A phenylalanine sits on a loop between two helices of a plasmid mobilization protein from Sneathiella. It marks one end of a binding site that runs along those helices, lined with leucines, valines and isoleucines and edged with polar side chains.

The target, possibly one domain of the full protein: MSEKYTERLFVKVRPSEKQRIQTRAKLAGMSLSDFLRHTAVTSIIRPRRDYERLIRAVNAVGNNLNQLVKHCNAHSYDPFSRPIAISAYHIEEMLRRLVSHIEKRG

The starting design, an 81-residue minibinder: SEFKGLLDLIGRSAALLAEVSPKPFVLSVRAPSGSTLTFASSRDEDGRRVFRVSLNGRERIEAREATPELMRRIREVIREV

Here is the predicted structure of the unmutated complex.
């Protein structure tokens, strides 16, 4: 069952934004209305609060990975100790979870 | 070896980090052999994220996505360490 277009939305844009939107619609071979509707309806939305929490988690994992590498370099003859190995597996697990979270929203 | 296993974990972690993180980074690991393996994330001229792996200063991998193919290529480079 196909709904008809019966509602309108209004938005103010800067002149440069209008030109850019019009150019992108033309490149896509779409009317301005079709382009705006398509991109807005199909875009992935991340709530701002969740996004900030995700960024903090990513930064923390990045810092841990930097520290892991620093410790490996400091122990150049035997960098693979049990604490280092445990840290590496935890870092990979956290990153796999973060990537999965992003891919669900992508 | 155990060290190459750790490099594999670091490399996979770096590739995943590049996928999720907007921040550029450089991770350099010095092997007992004297080789240096570098994992880096940066932006190209178009602002797109690029992940690079270099061995002893020579770029071996340039990738835009953390795919299973990238993981295989990282392991191949690690075997040369």
């Amino acid at each position: 069952m196909s709904e008809k277009y019966t509602e309108r939305l209004f938005v103010k844009v800067r002149p440069s934004e209008k030109q850019r939107i019009q150019t992108r619609a033309k490149l896509a071979g779409m009317s301005l209305s079709d382009f705006l509707r398509h991109t807005a309806v199909t875009s992935i939305i991340r709530p701002r609060r969740d996004y900030e929490r995700l960024i903090r988690a990513v930064n923390a994992v990045g810092n841990n990975l930097n520290q892991l590498v620093k410790h490996c370099n400091a122990h150049s003859y035997d960098p693979f100790s049990r604490p280092i190995a445990i840290s590496a597996y935890h870092i990979e697990e956290m990153l796999r979870r973060l990537v999965s979270h992003i891919e669900k929203r992508g | 070896s155990e060290f190459k296993g750790l490099l594999d974990l670091i490399g996979r972690s770096a590739a995943l980090l590049a996928e999720v993180s907007p921040k550029p980074f450089v991770l350099s690991v010095r092997a007992p052999s004297g080789s240096t393996l570098t994992f880096a994330s940066s932006r190209d001229e178009d602002g797109r994220r690029v992940f690079r792996v270099s061995l002893n200063g020579r770029e071996r991998i340039e990738a835009r996505e953390a795919t299973p193919e990238l993981m295989r290529r990282i392991r191949e480079v690690i075997r040369e360490v």

All structures and binding effects here are computed estimates that only experiments could confirm.

The binder's first helix lay along the site, from the target's loop phenylalanine, F80, to its V58 and I102. Alongside, the binder's first strand covered the target's V69 and made backbone hydrogen bonds to its N73. Each new design was built from the best one so far, the parent, and compared with it.

The first swap was G5E, at a glycine in the binder's first helix that had no lasting contact with the target. The design was predicted to bind more tightly and became the parent. The glutamate found no steady partner either, so the contacts leave the gain unexplained.

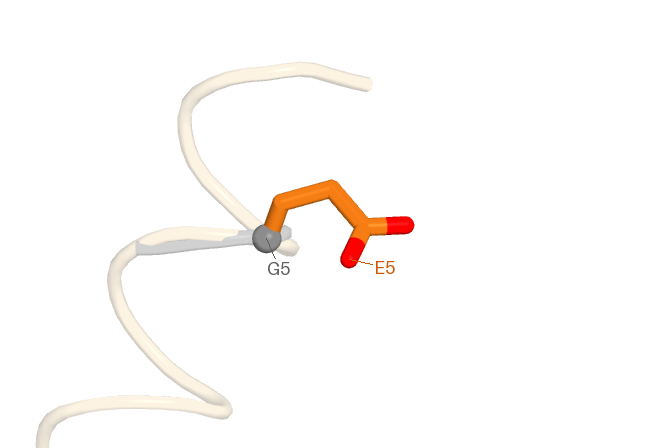
G5E, with the old side chain in gray and the new one in orange; target residues, blue in these close-ups, are too distant to appear here. Dashes in these pictures mark polar contacts in a single prediction; a bond that most other predictions lack is treated as absent in the text.

S13F+L27M changed a helix serine that rested against the target's L65 and a strand leucine that covered its L65, N66 and V69. Predicted affinity was far lower, and the parent stayed. The binder could no longer be placed reliably on the target. A phenylalanine ring may be too bulky for the serine's spot, though the methionine could also have contributed.

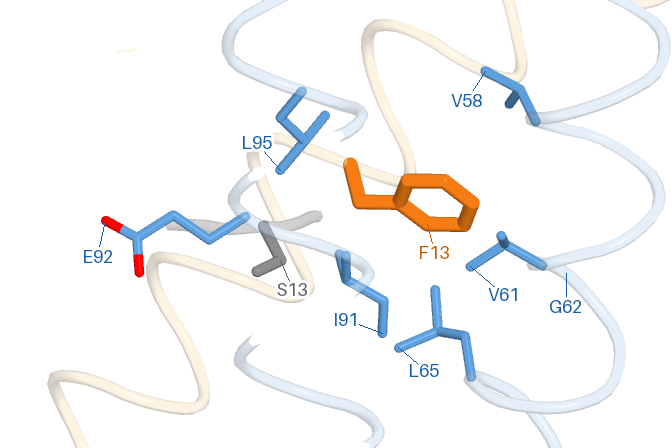
S13F among target residues including G62, L65, I91, E92 and L95.

L9A+V20A shortened two side chains on the first helix. L9 had leaned on the target's A88 and Y89, and V20 on its V58, V99 and I102. The result was a predicted gain, and both swaps were carried forward. A9 still reached A88 and Y89, A20 kept only V58, and the binder's S13 gained a hydrogen bond to the backbone of the target's E92. Smaller side chains may have let the helix settle differently, but neither swap can be credited alone.

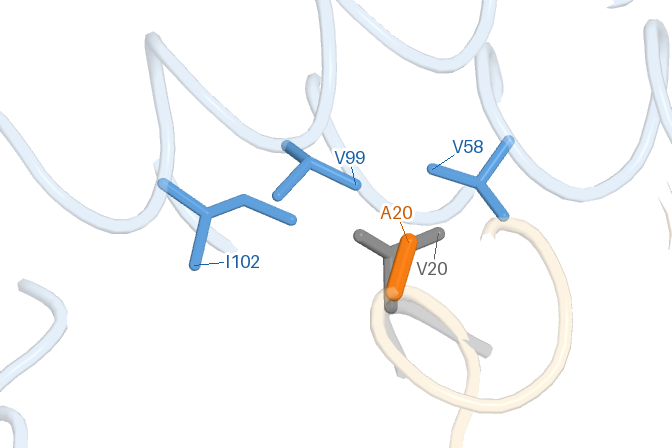
V20A beside the target's V58, V99 and I102, with the old binder laid onto the new pose.

Next came L6A+A9I, replacing a leucine that touched the target's C72 and I84 and the alanine facing its A88 and Y89. This design was predicted to bind much worse and was dropped. A6 touched F80 instead, and I9 kept only A88. The binder's F3 picked up the target's P79, while the S13 hydrogen bond disappeared. Removing bulk at one turn and adding a branched side chain at the next may have unseated this end of the helix.

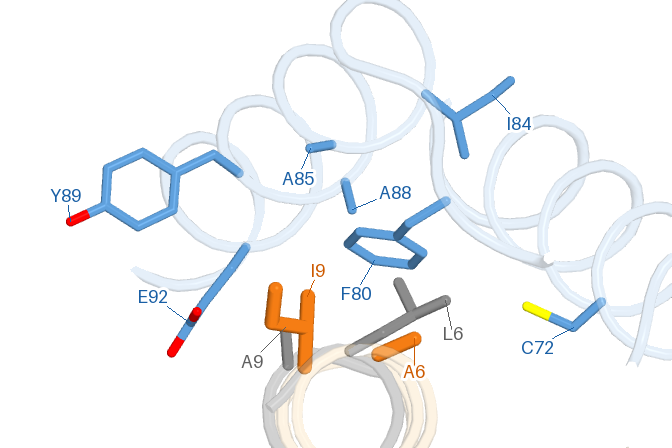
L6A+A9I with nearby target residues including C72, F80, I84, A88 and Y89.

A9Y+L27I put a tyrosine in place of that same alanine and an isoleucine in place of the leucine over the target's L65, N66 and V69. A large predicted loss followed, leaving the parent unchanged. No dependable binding pose emerged. The tyrosine could have crowded the target's A88 and Y89, although the effects of the two swaps cannot be separated.

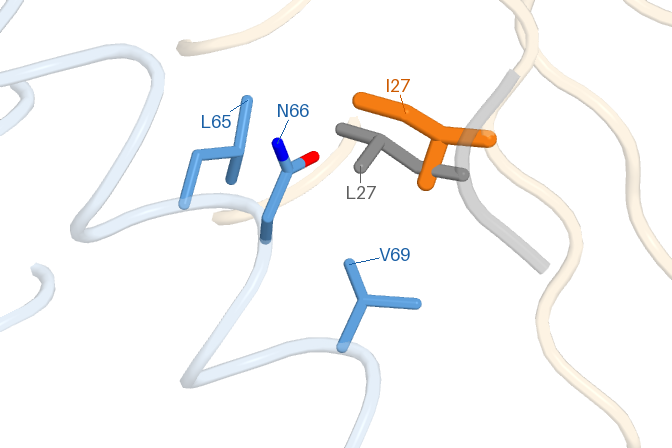
L27I next to the target's L65, N66 and V69.

R58E reversed a charge on the binder's fourth strand, where the arginine had no regular contact with the target. Predicted affinity was essentially unchanged, and the swap was not kept. The glutamate also stayed clear of the target, which probably explains why the charge mattered so little.

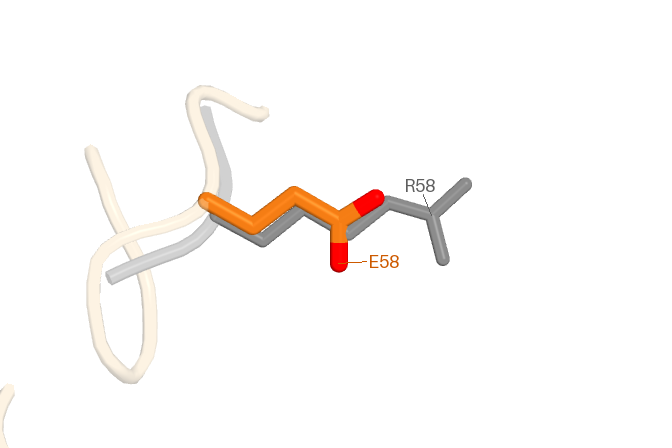
R58E, with no target residue near enough to draw.

L6I+A20I placed isoleucines toward both ends of the first helix, where L6 touched the target's C72 and I84 and A20 reached only its V58. The pair was expected to enhance affinity, and this design took over as parent. I6 lay against I84 and A85, while I20 spread across V58, L98, V99 and I102. The binder's S13 lost its hydrogen bond, and its E19 no longer sat near the like charge of the target's E103. Fuller coverage of the hydrophobic patch is a plausible reason for the gain, but the swap at position 6 or the eased repulsion could share in it.

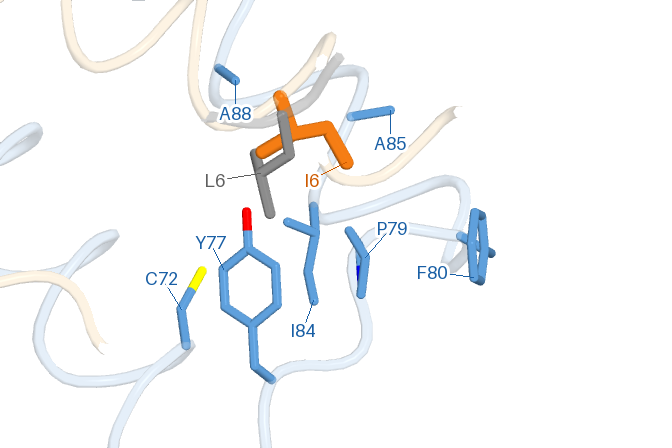
L6I among target residues including C72, F80, I84 and A85.

K23F changed a lysine in the loop after the binder's first helix, one that only grazed the target's N59. The design was predicted to bind far more weakly and was set aside. It had no trustworthy pose, and the loss of such a faint contact does little to explain why.

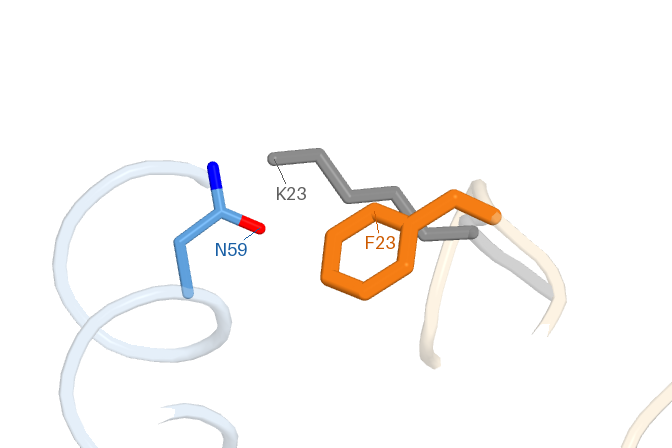
K23F near the target's N59, with the variant laid onto the parent's pose.

A9Q+K23F combined that loop swap with a glutamine in place of the alanine against the target's A88 and Y89. Predicted affinity again fell far below the parent's, and neither swap was retained. The binder's position was once more unresolved. Since K23F had done this alone, the design says little about glutamine at position 9.

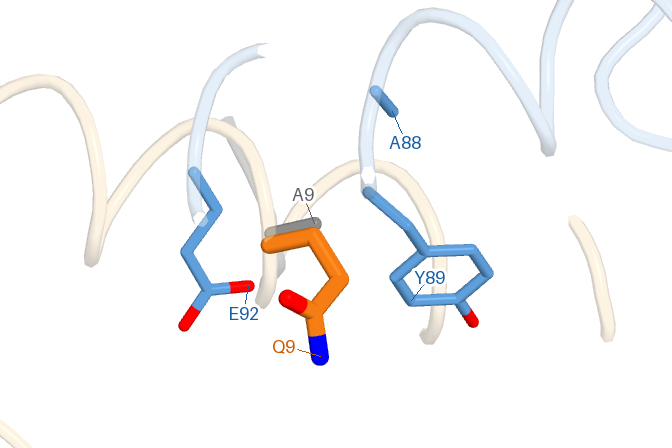
A9Q by the target's A88, Y89 and E92, with the variant superimposed on the parent's pose.

K23A cut the lysine beside the target's N59 down to a methyl group. This was expected to reduce affinity sharply, so the lysine stayed. The complex could not be modelled with confidence. With both a large and a small replacement faring badly, the likelier cause is the loss of something lysine supplies, perhaps its charge or support for the loop. The contacts do not settle it.

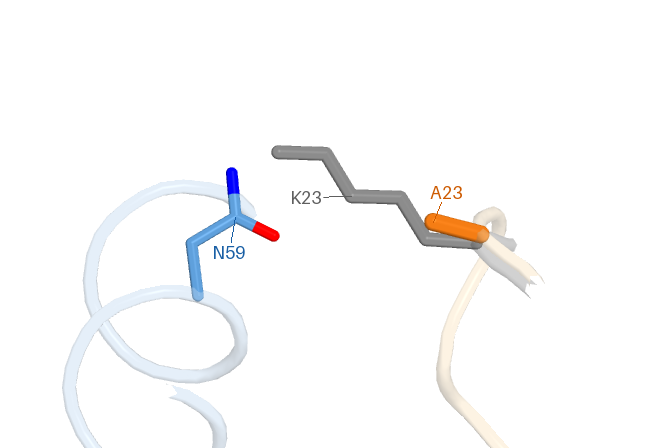
K23A and the target's N59, with the variant placed on the parent's pose.

I20L rearranged the branching of the side chain that covered the target's V58, L98, V99 and I102. The design was predicted to bind about as well as the parent, which kept its isoleucine. L20 traded I102 for L95, and the binder's L16 lost touch with V99. This patch seems broad enough to accept either hydrophobic shape.

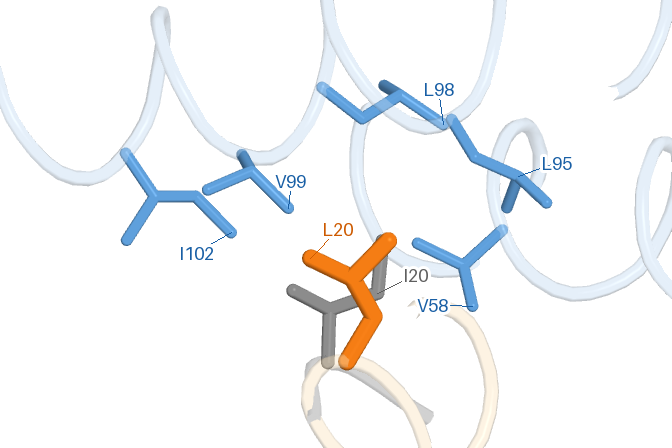
I20L against the target's V58, L95, L98, V99 and I102.

S28R+R30F altered two residues on the first strand, both hydrogen-bonded through their backbones to the target's N73. There was no clear predicted gain or loss, and the pair was not adopted. Both bonds survived, and F30 also rested its side chain on N73. Because these bonds use main-chain atoms, they probably depend more on the strand's position than on its side chains.

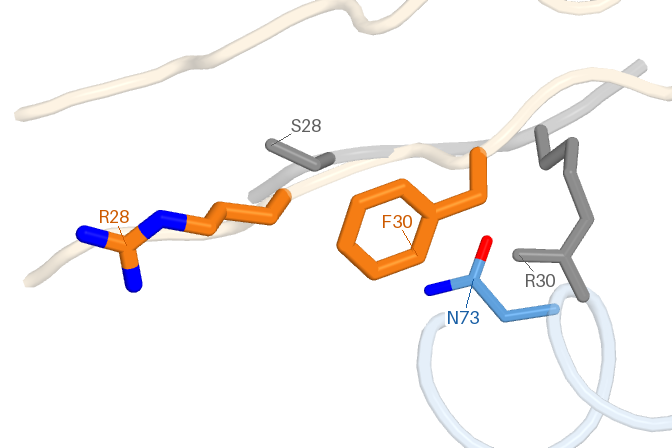
S28R+R30F around the target's N73.

L27A trimmed the strand leucine lying across the target's L65, N66 and V69. Predicted affinity stayed about level, and the parent was retained. A27 merely brushed V69, while the hydrogen bond from the binder's S13 to the backbone of the target's E92 returned. Either the leucine contributed less than its contacts suggested, or a small adjustment of the helix made up for it.

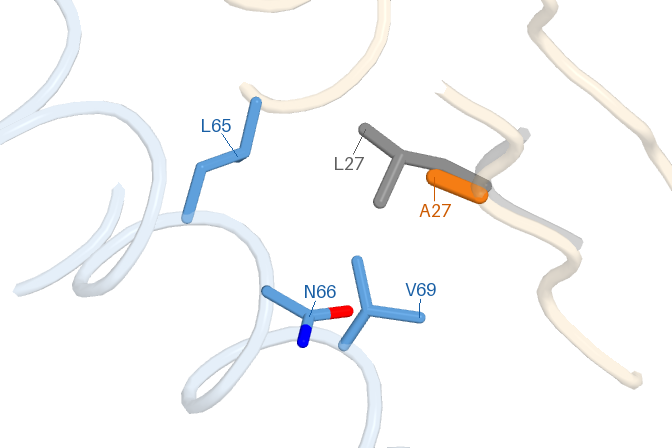
L27A facing the target's L65, N66 and V69.

E19Q replaced a glutamate late in the first helix, which had no steady partner in the parent, with its neutral amide. The design was predicted to bind better and became the new parent. Q19 formed a hydrogen bond to the target's E103. Glutamine can donate such a bond to a carboxylate, whereas glutamate would tend to repel it, which likely accounts for the gain.

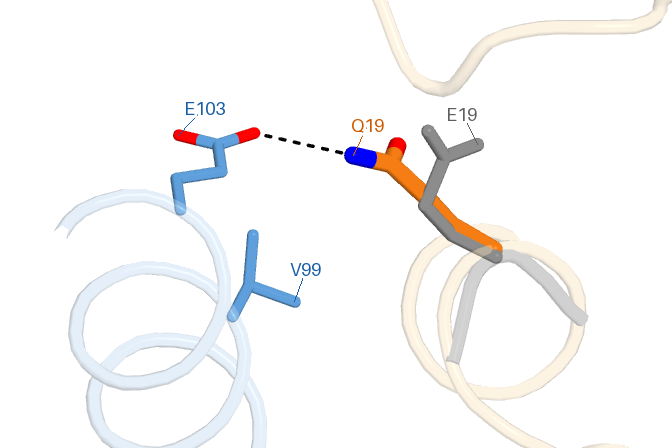
E19Q near the target's V99 and E103.

E5Q made the same chemical change early in the helix, where the glutamate lightly touched the target's Y89. Predicted affinity was much lower, and E5 remained. Q5 had no lasting target contact, a difference too small to explain the result. Glutamate had now outdone both glycine and glutamine here, hinting that its negative charge matters, perhaps by stabilizing the start of the helix.

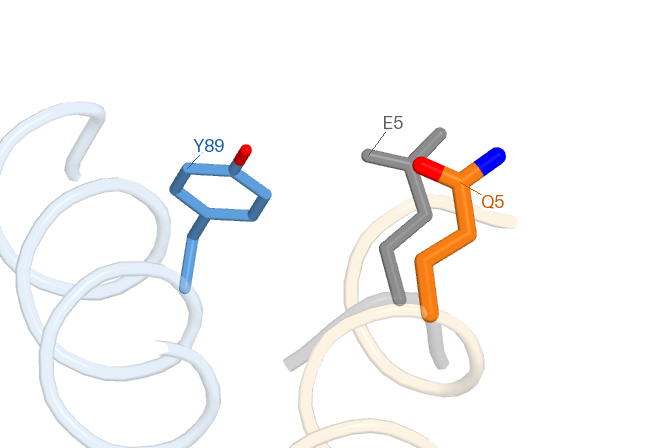
E5Q beside the target's Y89.

L37V+R43F changed two residues on the binder's second strand, neither in sustained contact with the target. The design was expected to bind much like the parent and was not taken forward. Both new side chains also remained off the interface, so they presumably had little to act on.

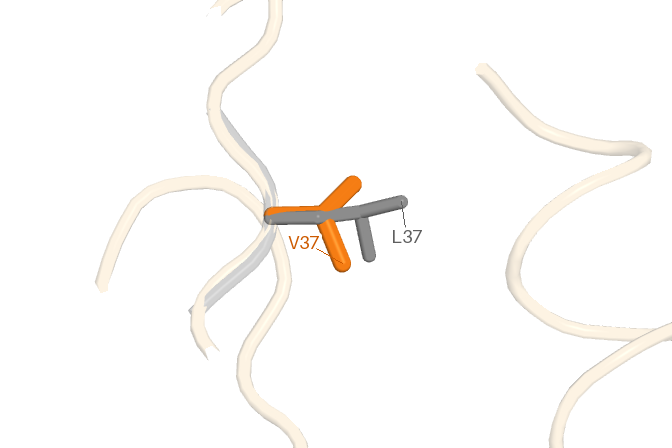
L37V, with the old binder laid onto the new pose and no target residue close enough to show.

I10S put a small polar residue in place of the helix isoleucine nestled against the target's L65, L68 and V69. The predicted loss was large, and the swap was rejected. No reliable pose was found. Serine probably left a gap in the middle of the interface, with a hydroxyl group facing side chains that cannot hydrogen-bond to it.

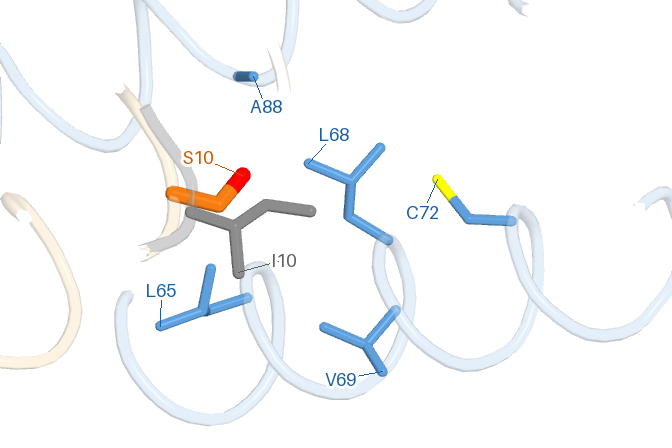
I10S among the target's L65, L68, V69, C72 and A88, with the variant laid onto the parent's pose.

The best design overall was the one produced by E19Q, differing from the start by G5E+L6I+L9A+E19Q+V20I. It was predicted to bind far more tightly than the starting design, with a confidently modelled interface.

Its sequence: SEFKEILDAIGRSAALLAQISPKPFVLSVRAPSGSTLTFASSRDEDGRRVFRVSLNGRERIEAREATPELMRRIREVIREV

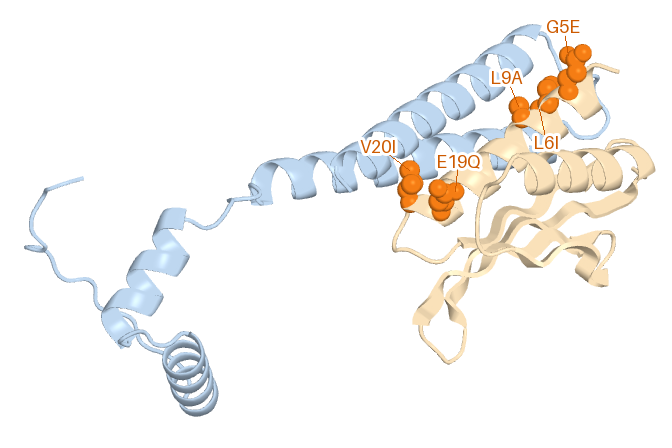
The whole final complex, with the target in pale blue, the binder in pale orange and the side chains that differ from the start as orange spheres.

For this target, the predictions favor a helix with a well-fitted hydrophobic face. The binder's I10, against the target's L65, L68 and V69, has the clearest case for staying large and nonpolar. Position 20 suits isoleucine or leucine over the patch around the target's V58, L98 and V99, though alanine was tolerated. At the other end, the binder's F3 and I6 meet the target's F80, with I6 also covering I84 and A85. The binder's L16 and L17, never varied, lie against the target's L95. Alanine at binder position 9 and serine at 13 look the safest choices, although the unfavorable replacements there always came with a second swap.

At the polar edge, the predictions favor a neutral hydrogen-bond donor at binder position 19, facing the target's E103. The best design also has a salt bridge from its R12 to the target's E92, and backbone bonds from strand positions 28 and 30 to the target's N73. That strand tolerated several side-chain changes, including alanine at 27. The predictions argue against a small polar residue at binder position 10, an acid at 19, and replacing the binder's E5 or K23, both of which mattered far more than their faint contacts suggested.